Researcher: This site on a nucleotidyltransferase domain-containing protein from Rothia mixes hydrophobic side chains with charged groups and exposed backbone. A binder has to cover the greasy surface while compensating polar groups for the water they lose. We start from an 86-residue minibinder.

Target: MTASADSLRLQKLIADNSDAIGAIFRKYGATNPRLFGSVARGDAHAQSDIDIMVDIDDTKGATIMKLAGISESLRRLLGIRVDVVTPTVLREKISAEAKKDLVTIC

Starting binder: SPDDAFLRYVKYRLRKAAKIGAQAVVEFAEFLFKEFSKNPIYDDLQEKTAEFIVKNFSKETVERIYQLFKDLGLDYAERVLKKAMQ

Computed backbone of the complex, before any changes:
């Protein structure tokens, strides 16, 4: 049940950059950011990505462009790979598994 | 460039789906090409993504995606994937 050292490090990195991360989400119209995956579960390892789910108000199919922009901006800010998705990007079964892990951030 | 960042994101998502299995790749390709089809500004990115798919996944998986594009009526996606398969 103890969170891995890498999970704690990555959670602290997110917390320490909360204002800048929030500004990136607002720039792209992304709301309700929640951590999921290995960092949220506490079983991350040294090479783990940060997985974040957001809500985006889709207009004219811009969702993937916005997700790419957020992911790149967060990678530049944090120095590590960040996987940013919406519930609809994940298929229903995979999305249901991710929803078990959700930890609200920012 | 913005196109390079976009392609890196898409390639990353496809590789991550591949770690789950072929069905996950097919499902993400469905989502992705439906999104591409909403706006012709994405036509070049569709072509590059189709090339990546053909180069990096098994013939069986690519053929499943091709059949899916036909069944869904994604005409441009079908054409660019078929071209990449040649």
């Amino acid at each position: 049940m103890t969170a891995s050292a890498d999970s704690l490090r990555l959670q602290k990195l997110i917390a320490d950059n909360s204002d800048a991360i929030g500004a990136i989400f607002r720039k792209y119209g992304a709301t309700n950011p929640r951590l999921f995956g290995s960092v949220a579960r506490g079983d991350a390892h040294a090479q783990s990505d940060i997985d974040i789910m957001v809500d985006i108000d889709d207009t004219k199919g811009a969702t993937i462009m916005k997700l790419a922009g957020i992911s790149e901006s967060l990678r530049r800010l944090l120095g590590i790979r960040v996987d940013v998705v919406t519930p609809t990007v994940l298929r229903e079964k995979i999305s249901a598994e991710a929803k078990k892990d959700l930890v609200t951030i920012c | 460039s913005p196109d390079d960042a976009f392609l890196r994101y898409v390639k990353y998502r496809l590789r991550k789906a591949a770690k789950i299995g072929a069905q996950a790749v097919v499902e993400f390709a469905e989502f992705l090409f439906k999104e591409f089809s909403k706006n012709p500004i994405y036509d070049d990115l569709q072509e590059k993504t189709a090339e990546f798919i053909v180069k990096n996944f098994s013939k069986e998986t690519v053929e499943r995606i091709y059949q899916l594009f036909k069944d869904l009526g994604l005409d441009y996606a079908e054409r660019v994937l078929k071209k990449a398969m040649q």

How do they meet?

Modeller: The binder's first helix lies against target I64, A68 and E72 and reaches the acidic D51 and D83. Its second helix meets target I64, V89 and R91. All structures and binding outcomes here are computational estimates, and none has been measured. Each design is made from, and compared with, the best so far, called the reference.

Researcher: What happens with D3K and F31I together?

Modeller: Predicted binding is improved, and this becomes the reference. In helix 2, F31 rests against target I64 and V89, whereas the smaller I31 only grazes T88 and V89. Binder E35 gains contact with target G61 and A62 and a hydrogen bond to the T63 backbone, so the helix may settle better. Position 3 has no lasting contact either way, but neither edit is isolated.

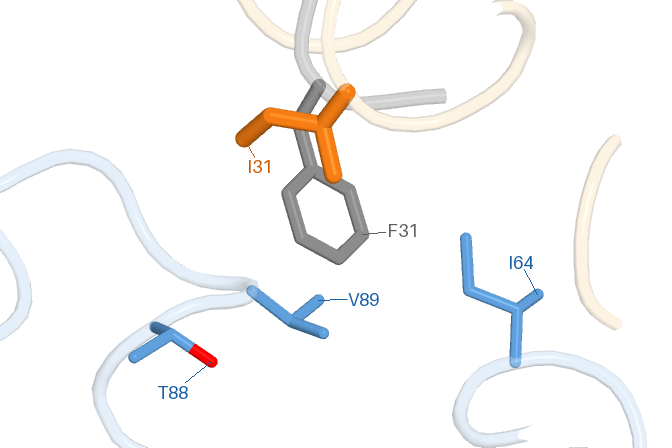
F31I near target I64, T88 and V89, with the old side chain gray, the new one orange and target residues blue. These views use one predicted model apiece and draw its polar contacts as dashes; a bond that most other predictions lack is treated as absent in the text.

Researcher: And Y9M, in helix 1?

Modeller: Predicted affinity is far lower. Y9 nestles among target I64, L67, A68 and S71 and hydrogen-bonds to the V84 backbone. The methionine design cannot be placed reliably, plausibly because it lacks both the ring and the hydroxyl.

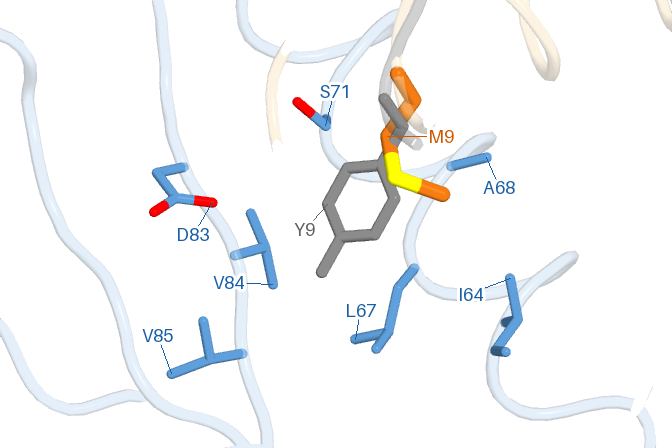
Y9M among target I64, L67, A68, S71 and V84.

Researcher: What about P2V with E35K?

Modeller: The pair is predicted to be strongly deleterious, leaving the binding mode uncertain. P2 only brushes target M65, while E35 lies along G61 to I64 and hydrogen-bonds to the T63 and I64 backbone. A lysine side chain cannot accept such bonds, a likely cause, although P2V may contribute.

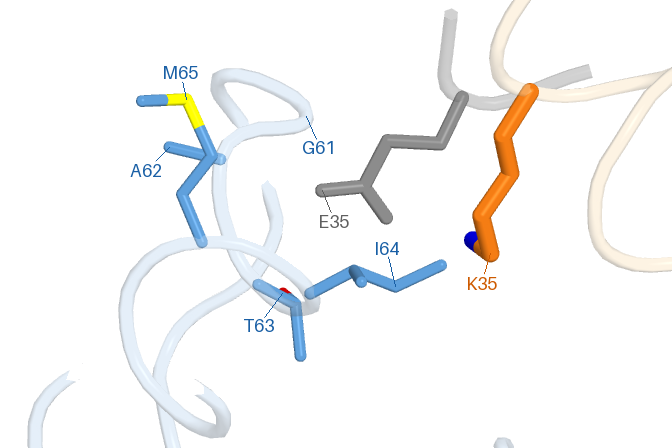
E35K beside target G61 through M65.

Researcher: How does G21S fare, in the loop after helix 1?

Modeller: Predicted binding is essentially unchanged, so the reference keeps glycine. Neither residue holds a target contact. Binder A24 loses touch with target R91, and binder R8 no longer sits near the like-charged target R76, with no evident net effect.

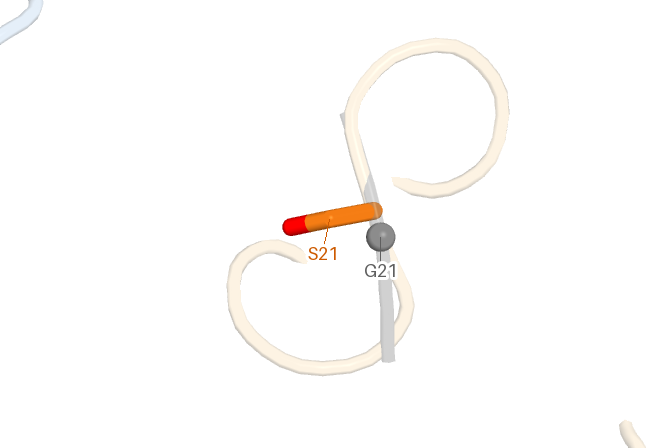
G21S, with no target residue close enough to draw.

Researcher: What does R13T do in helix 1?

Modeller: It is expected to reduce affinity sharply. R13 forms a salt bridge with target D83, while the short, neutral threonine finds no regular partner. The bridge from binder E27 to target R91 also goes, and a new bond from binder E35 to the target M65 backbone apparently cannot compensate.

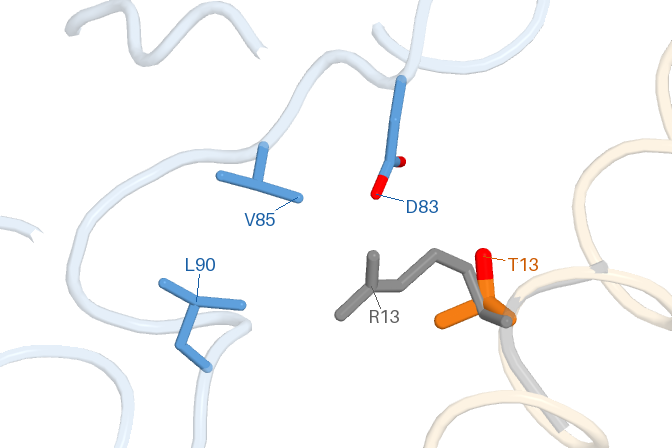
R13T near target D83, V85 and L90.

Researcher: And next door, Y12R?

Modeller: Predicted affinity is higher, making this the reference. Y12 hydrogen-bonds to target D49 and leans on R81 and D83. Arginine forms a salt bridge with D83, despite lying against the positive R81. Binder K16 also gains a bridge to target D49, and binder R13 and E35 gain contact with target V85 and the M65 backbone, respectively. Extra positive charge seems to suit this acidic patch.

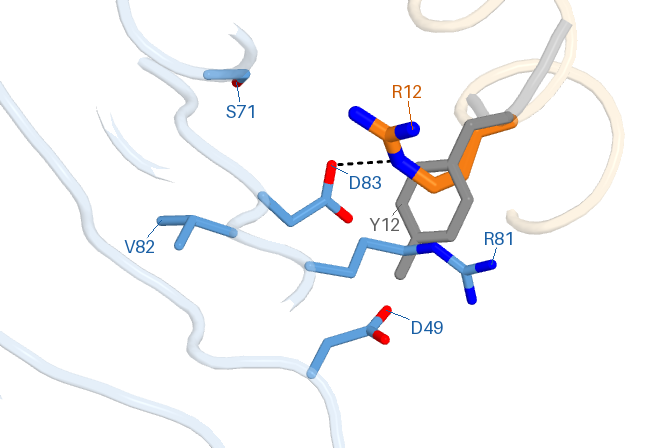
Y12R beside target D49, R81 and D83.

Researcher: With R12 in place, what about R13F?

Modeller: Predicted binding is greatly reduced. R13 lies against target D83 and V85 and pairs with the D83 charge, whereas phenylalanine yields no dependable arrangement of the complex. Together with R13T, this suggests that the position needs a long, positive side chain, even with another arginine beside it.

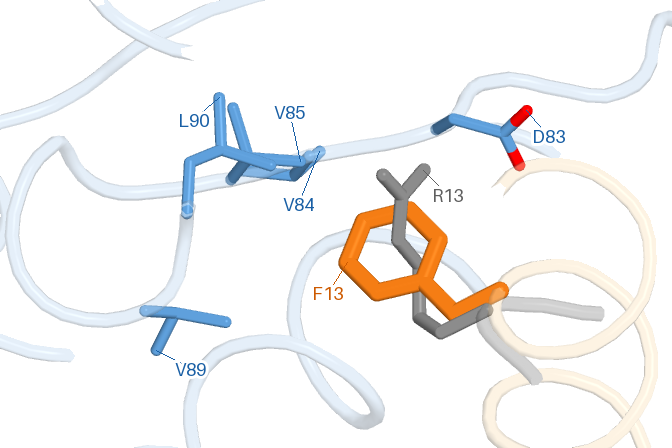
R13F near target D83, V85, V89 and L90.

Researcher: How do E35Y, K38H and Y42F behave together?

Modeller: Predicted affinity is lower. Y35 still touches target G61, A62 and I64 but lacks glutamate's hydrogen bonds to the backbone of T63, I64 and M65. H38 gives up a faint contact with target G61, and loop residue F42 stays on target M65. Binder F28 also loses target V89. The missing bonds are a plausible cause, though the edits are not separated.

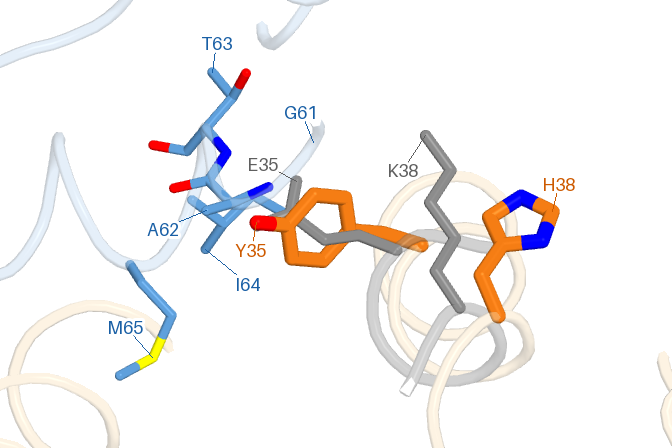
E35Y and K38H along target G61 through M65.

Researcher: What does R12W give?

Modeller: Predicted binding is reduced. Tryptophan covers target D49, R81 and D83 but cannot replace arginine's salt bridge to D83, and binder K16 loses its bridge to target D49. Charge pairing appears to be worth more here than a broad aromatic surface.

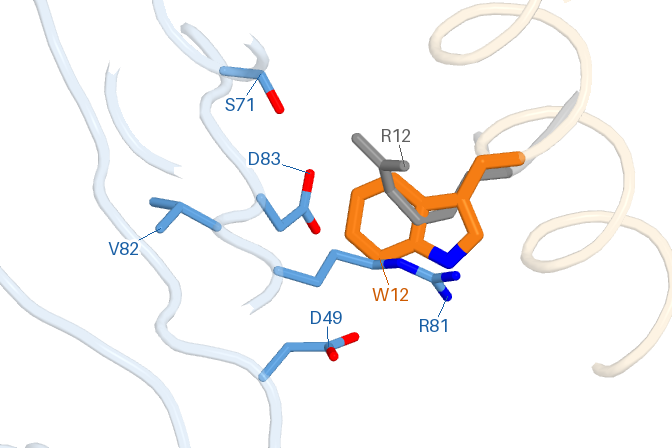
R12W beside target D49, R81 and D83.

Researcher: And E35L alone?

Modeller: This edit is predicted to be highly deleterious. Leucine touches target G61 and I64, but the hydrogen bonds to the T63, I64 and M65 backbone vanish. Those residues lie at the start of a target helix, where backbone NH groups typically lack partners. Glutamate probably caps that helix end, which a hydrocarbon cannot do.

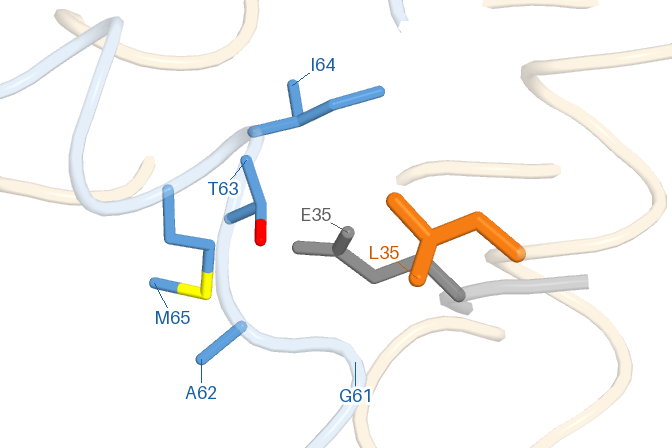
E35L alongside target G61 through M65.

Researcher: What about Y42L, in the loop after helix 2?

Modeller: It is expected to enhance affinity, and it joins the reference. Tyrosine and leucine both sit against target M65, and binder F6 loses its contact with target A68. A compact aliphatic group may fit the methionine more comfortably, but the contacts do not really explain the gain.

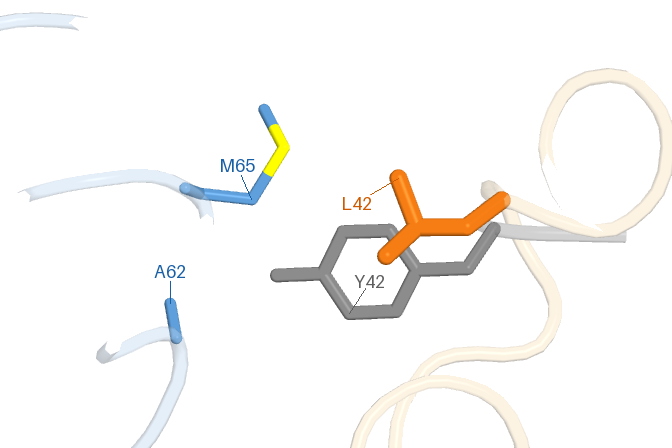
Y42L near target A62 and M65.

Researcher: How does E35L fare on this reference?

Modeller: Predicted affinity is again much lower. Leucine retains only target I64, losing A62, T63 and all of glutamate's backbone hydrogen bonds. The preference for glutamate holds with either tyrosine or leucine at binder position 42.

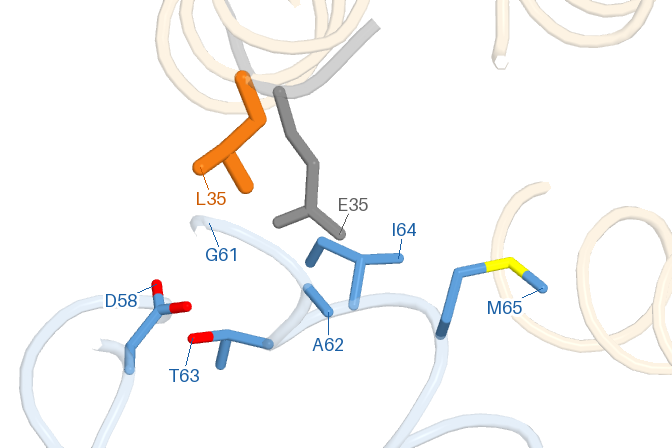
E35L near target D58 and G61 through M65.

Researcher: And L32A, in helix 2?

Modeller: That is predicted to be roughly neutral, and the reference keeps leucine. L32 presses against target I64, which alanine scarcely reaches. Binder I31 picks up contact with that same isoleucine, perhaps making up the difference.

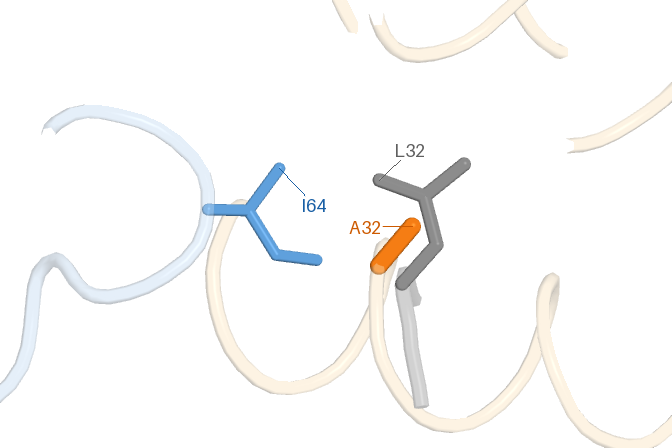
L32A beside target I64.

Researcher: What comes of I20L, I31S and L32D?

Modeller: Predicted binding is severely reduced, with no trustworthy placement of the binder. In the reference, I20, I31 and L32 meet target I94, V89 and I64, respectively. Serine and especially aspartate would be costly to bury against such nonpolar residues, although the loss cannot be assigned to any one edit.

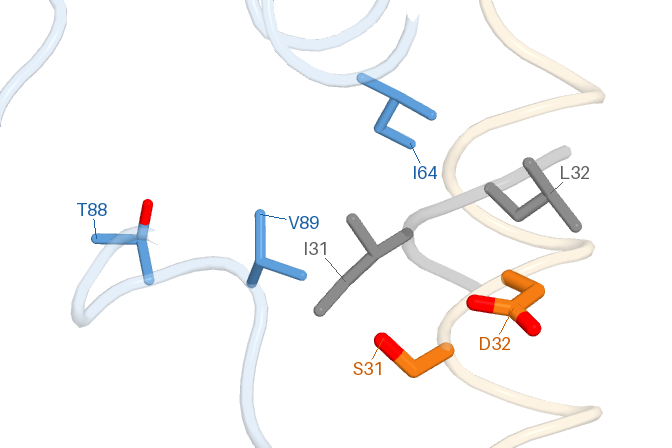
I31S and L32D near target I64, T88 and V89.

Researcher: How about Y9H with E27D?

Modeller: Together they are expected to reduce affinity greatly. H9 keeps target L67 and A68 but loses I64, S71 and the bond to the V84 backbone. In helix 2, D27 preserves both the contact and the salt bridge with target R91. That points toward histidine's shorter reach, without ruling out E27D.

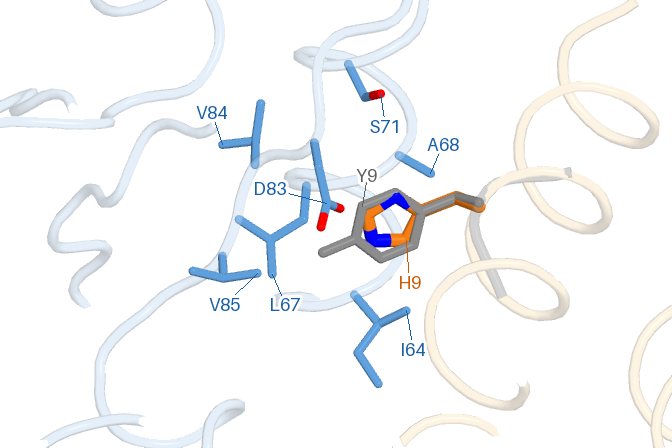
Y9H among target I64, L67, A68, S71 and V84.

Researcher: What does A5L do, early in helix 1?

Modeller: Predicted affinity is lower. Both side chains lie against target E72, so the contacts offer no clear reason. Added hydrophobic bulk may simply be a poor neighbour for a carboxylate.

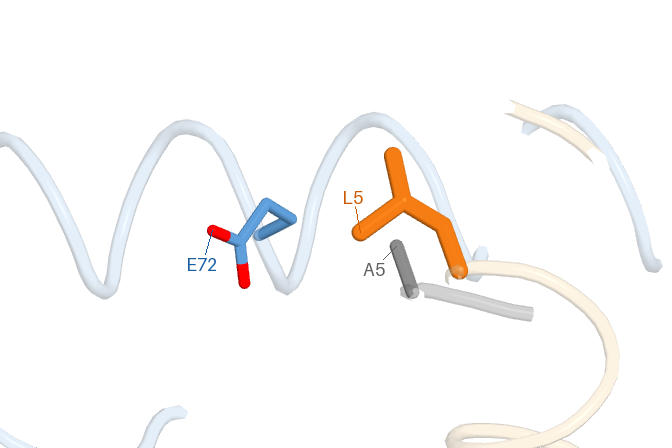
A5L beside target E72.

Researcher: And Y9L, V10W and I31W together?

Modeller: The combination is predicted to be very deleterious, and its bound geometry is unresolved. Leucine cannot make Y9's hydrogen bond to target V84. V10 only skims target I64 and I31 rests on target V89, so tryptophans at both could crowd the interface. Any of these edits might be responsible.

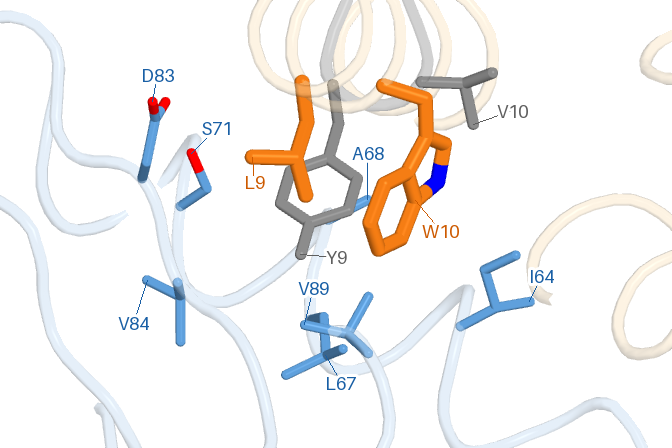
Y9L and V10W near target I64, L67, A68, V84 and V89.

Researcher: What about F6G, G21S and L32A?

Modeller: Predicted binding is improved, and all three enter the reference. In helix 1, F6 lies on target I64 and M65, whereas glycine just brushes M65 and A68. S21 has no lasting contact, and A32 hardly reaches target I64. Binder F36 now meets target I64 and binder R13 rests against target D83, though binder R8 nears the like-charged target R76. Removing bulk may allow repacking. G21S and L32A each look neutral alone, but F6G is never isolated, so the gain belongs to the combination.

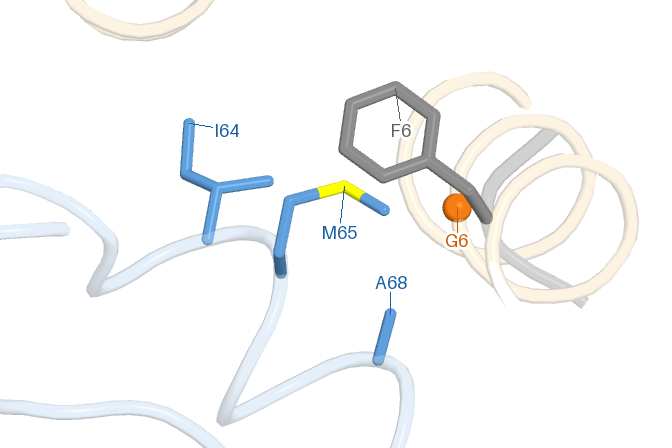
F6G near target I64, M65 and A68.

Researcher: Which design ranks highest overall?

Modeller: That last one, carrying D3K, F6G, Y12R, G21S, F31I, L32A and Y42L. Its predicted binding is greatly improved over the start, and its interface is modelled with confidence.

Final binder: SPKDAGLRYVKRRLRKAAKISAQAVVEFAEIAFKEFSKNPILDDLQEKTAEFIVKNFSKETVERIYQLFKDLGLDYAERVLKKAMQ

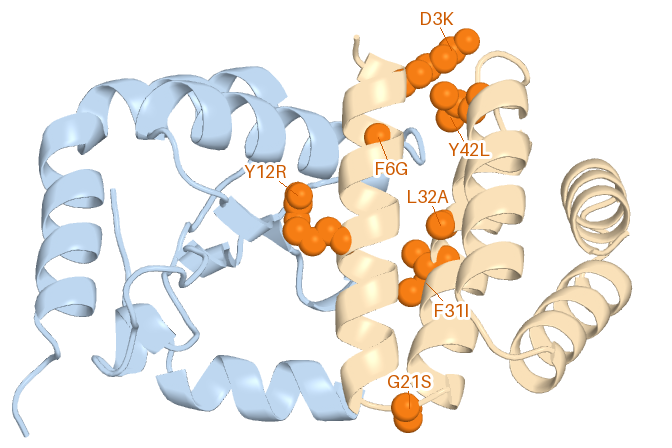
The final complex, with the target pale blue, the binder pale orange and side chains that differ from the start as orange spheres.

Researcher: So what does this target want from a binder?

Modeller: The predictions favor side chains that satisfy its exposed backbone: tyrosine at binder position 9, reaching target V84 while its ring fits among I64, L67 and A68, and glutamate at 35, bonding to target T63 through M65. They also favor arginines at 12 and 13 facing target D83. Binder K16 pairs with the same acidic patch and binder E27 with target R91, though neither is varied alone.

Around target I64, M65 and V89, the preferred design offers nonpolar contact from binder F28, I31, F36, L42 and L45. More bulk is not necessarily useful: leucine outranks tyrosine at 42, and small residues at 6 and 32 are accommodated together. The predictions argue against replacing binder Y9 or E35, removing the positive charge at 12 or 13, or enlarging A5 to leucine. More tentatively, since those edits come in groups, they disfavor polar residues at 31 and 32 and tryptophans at 10 and 31.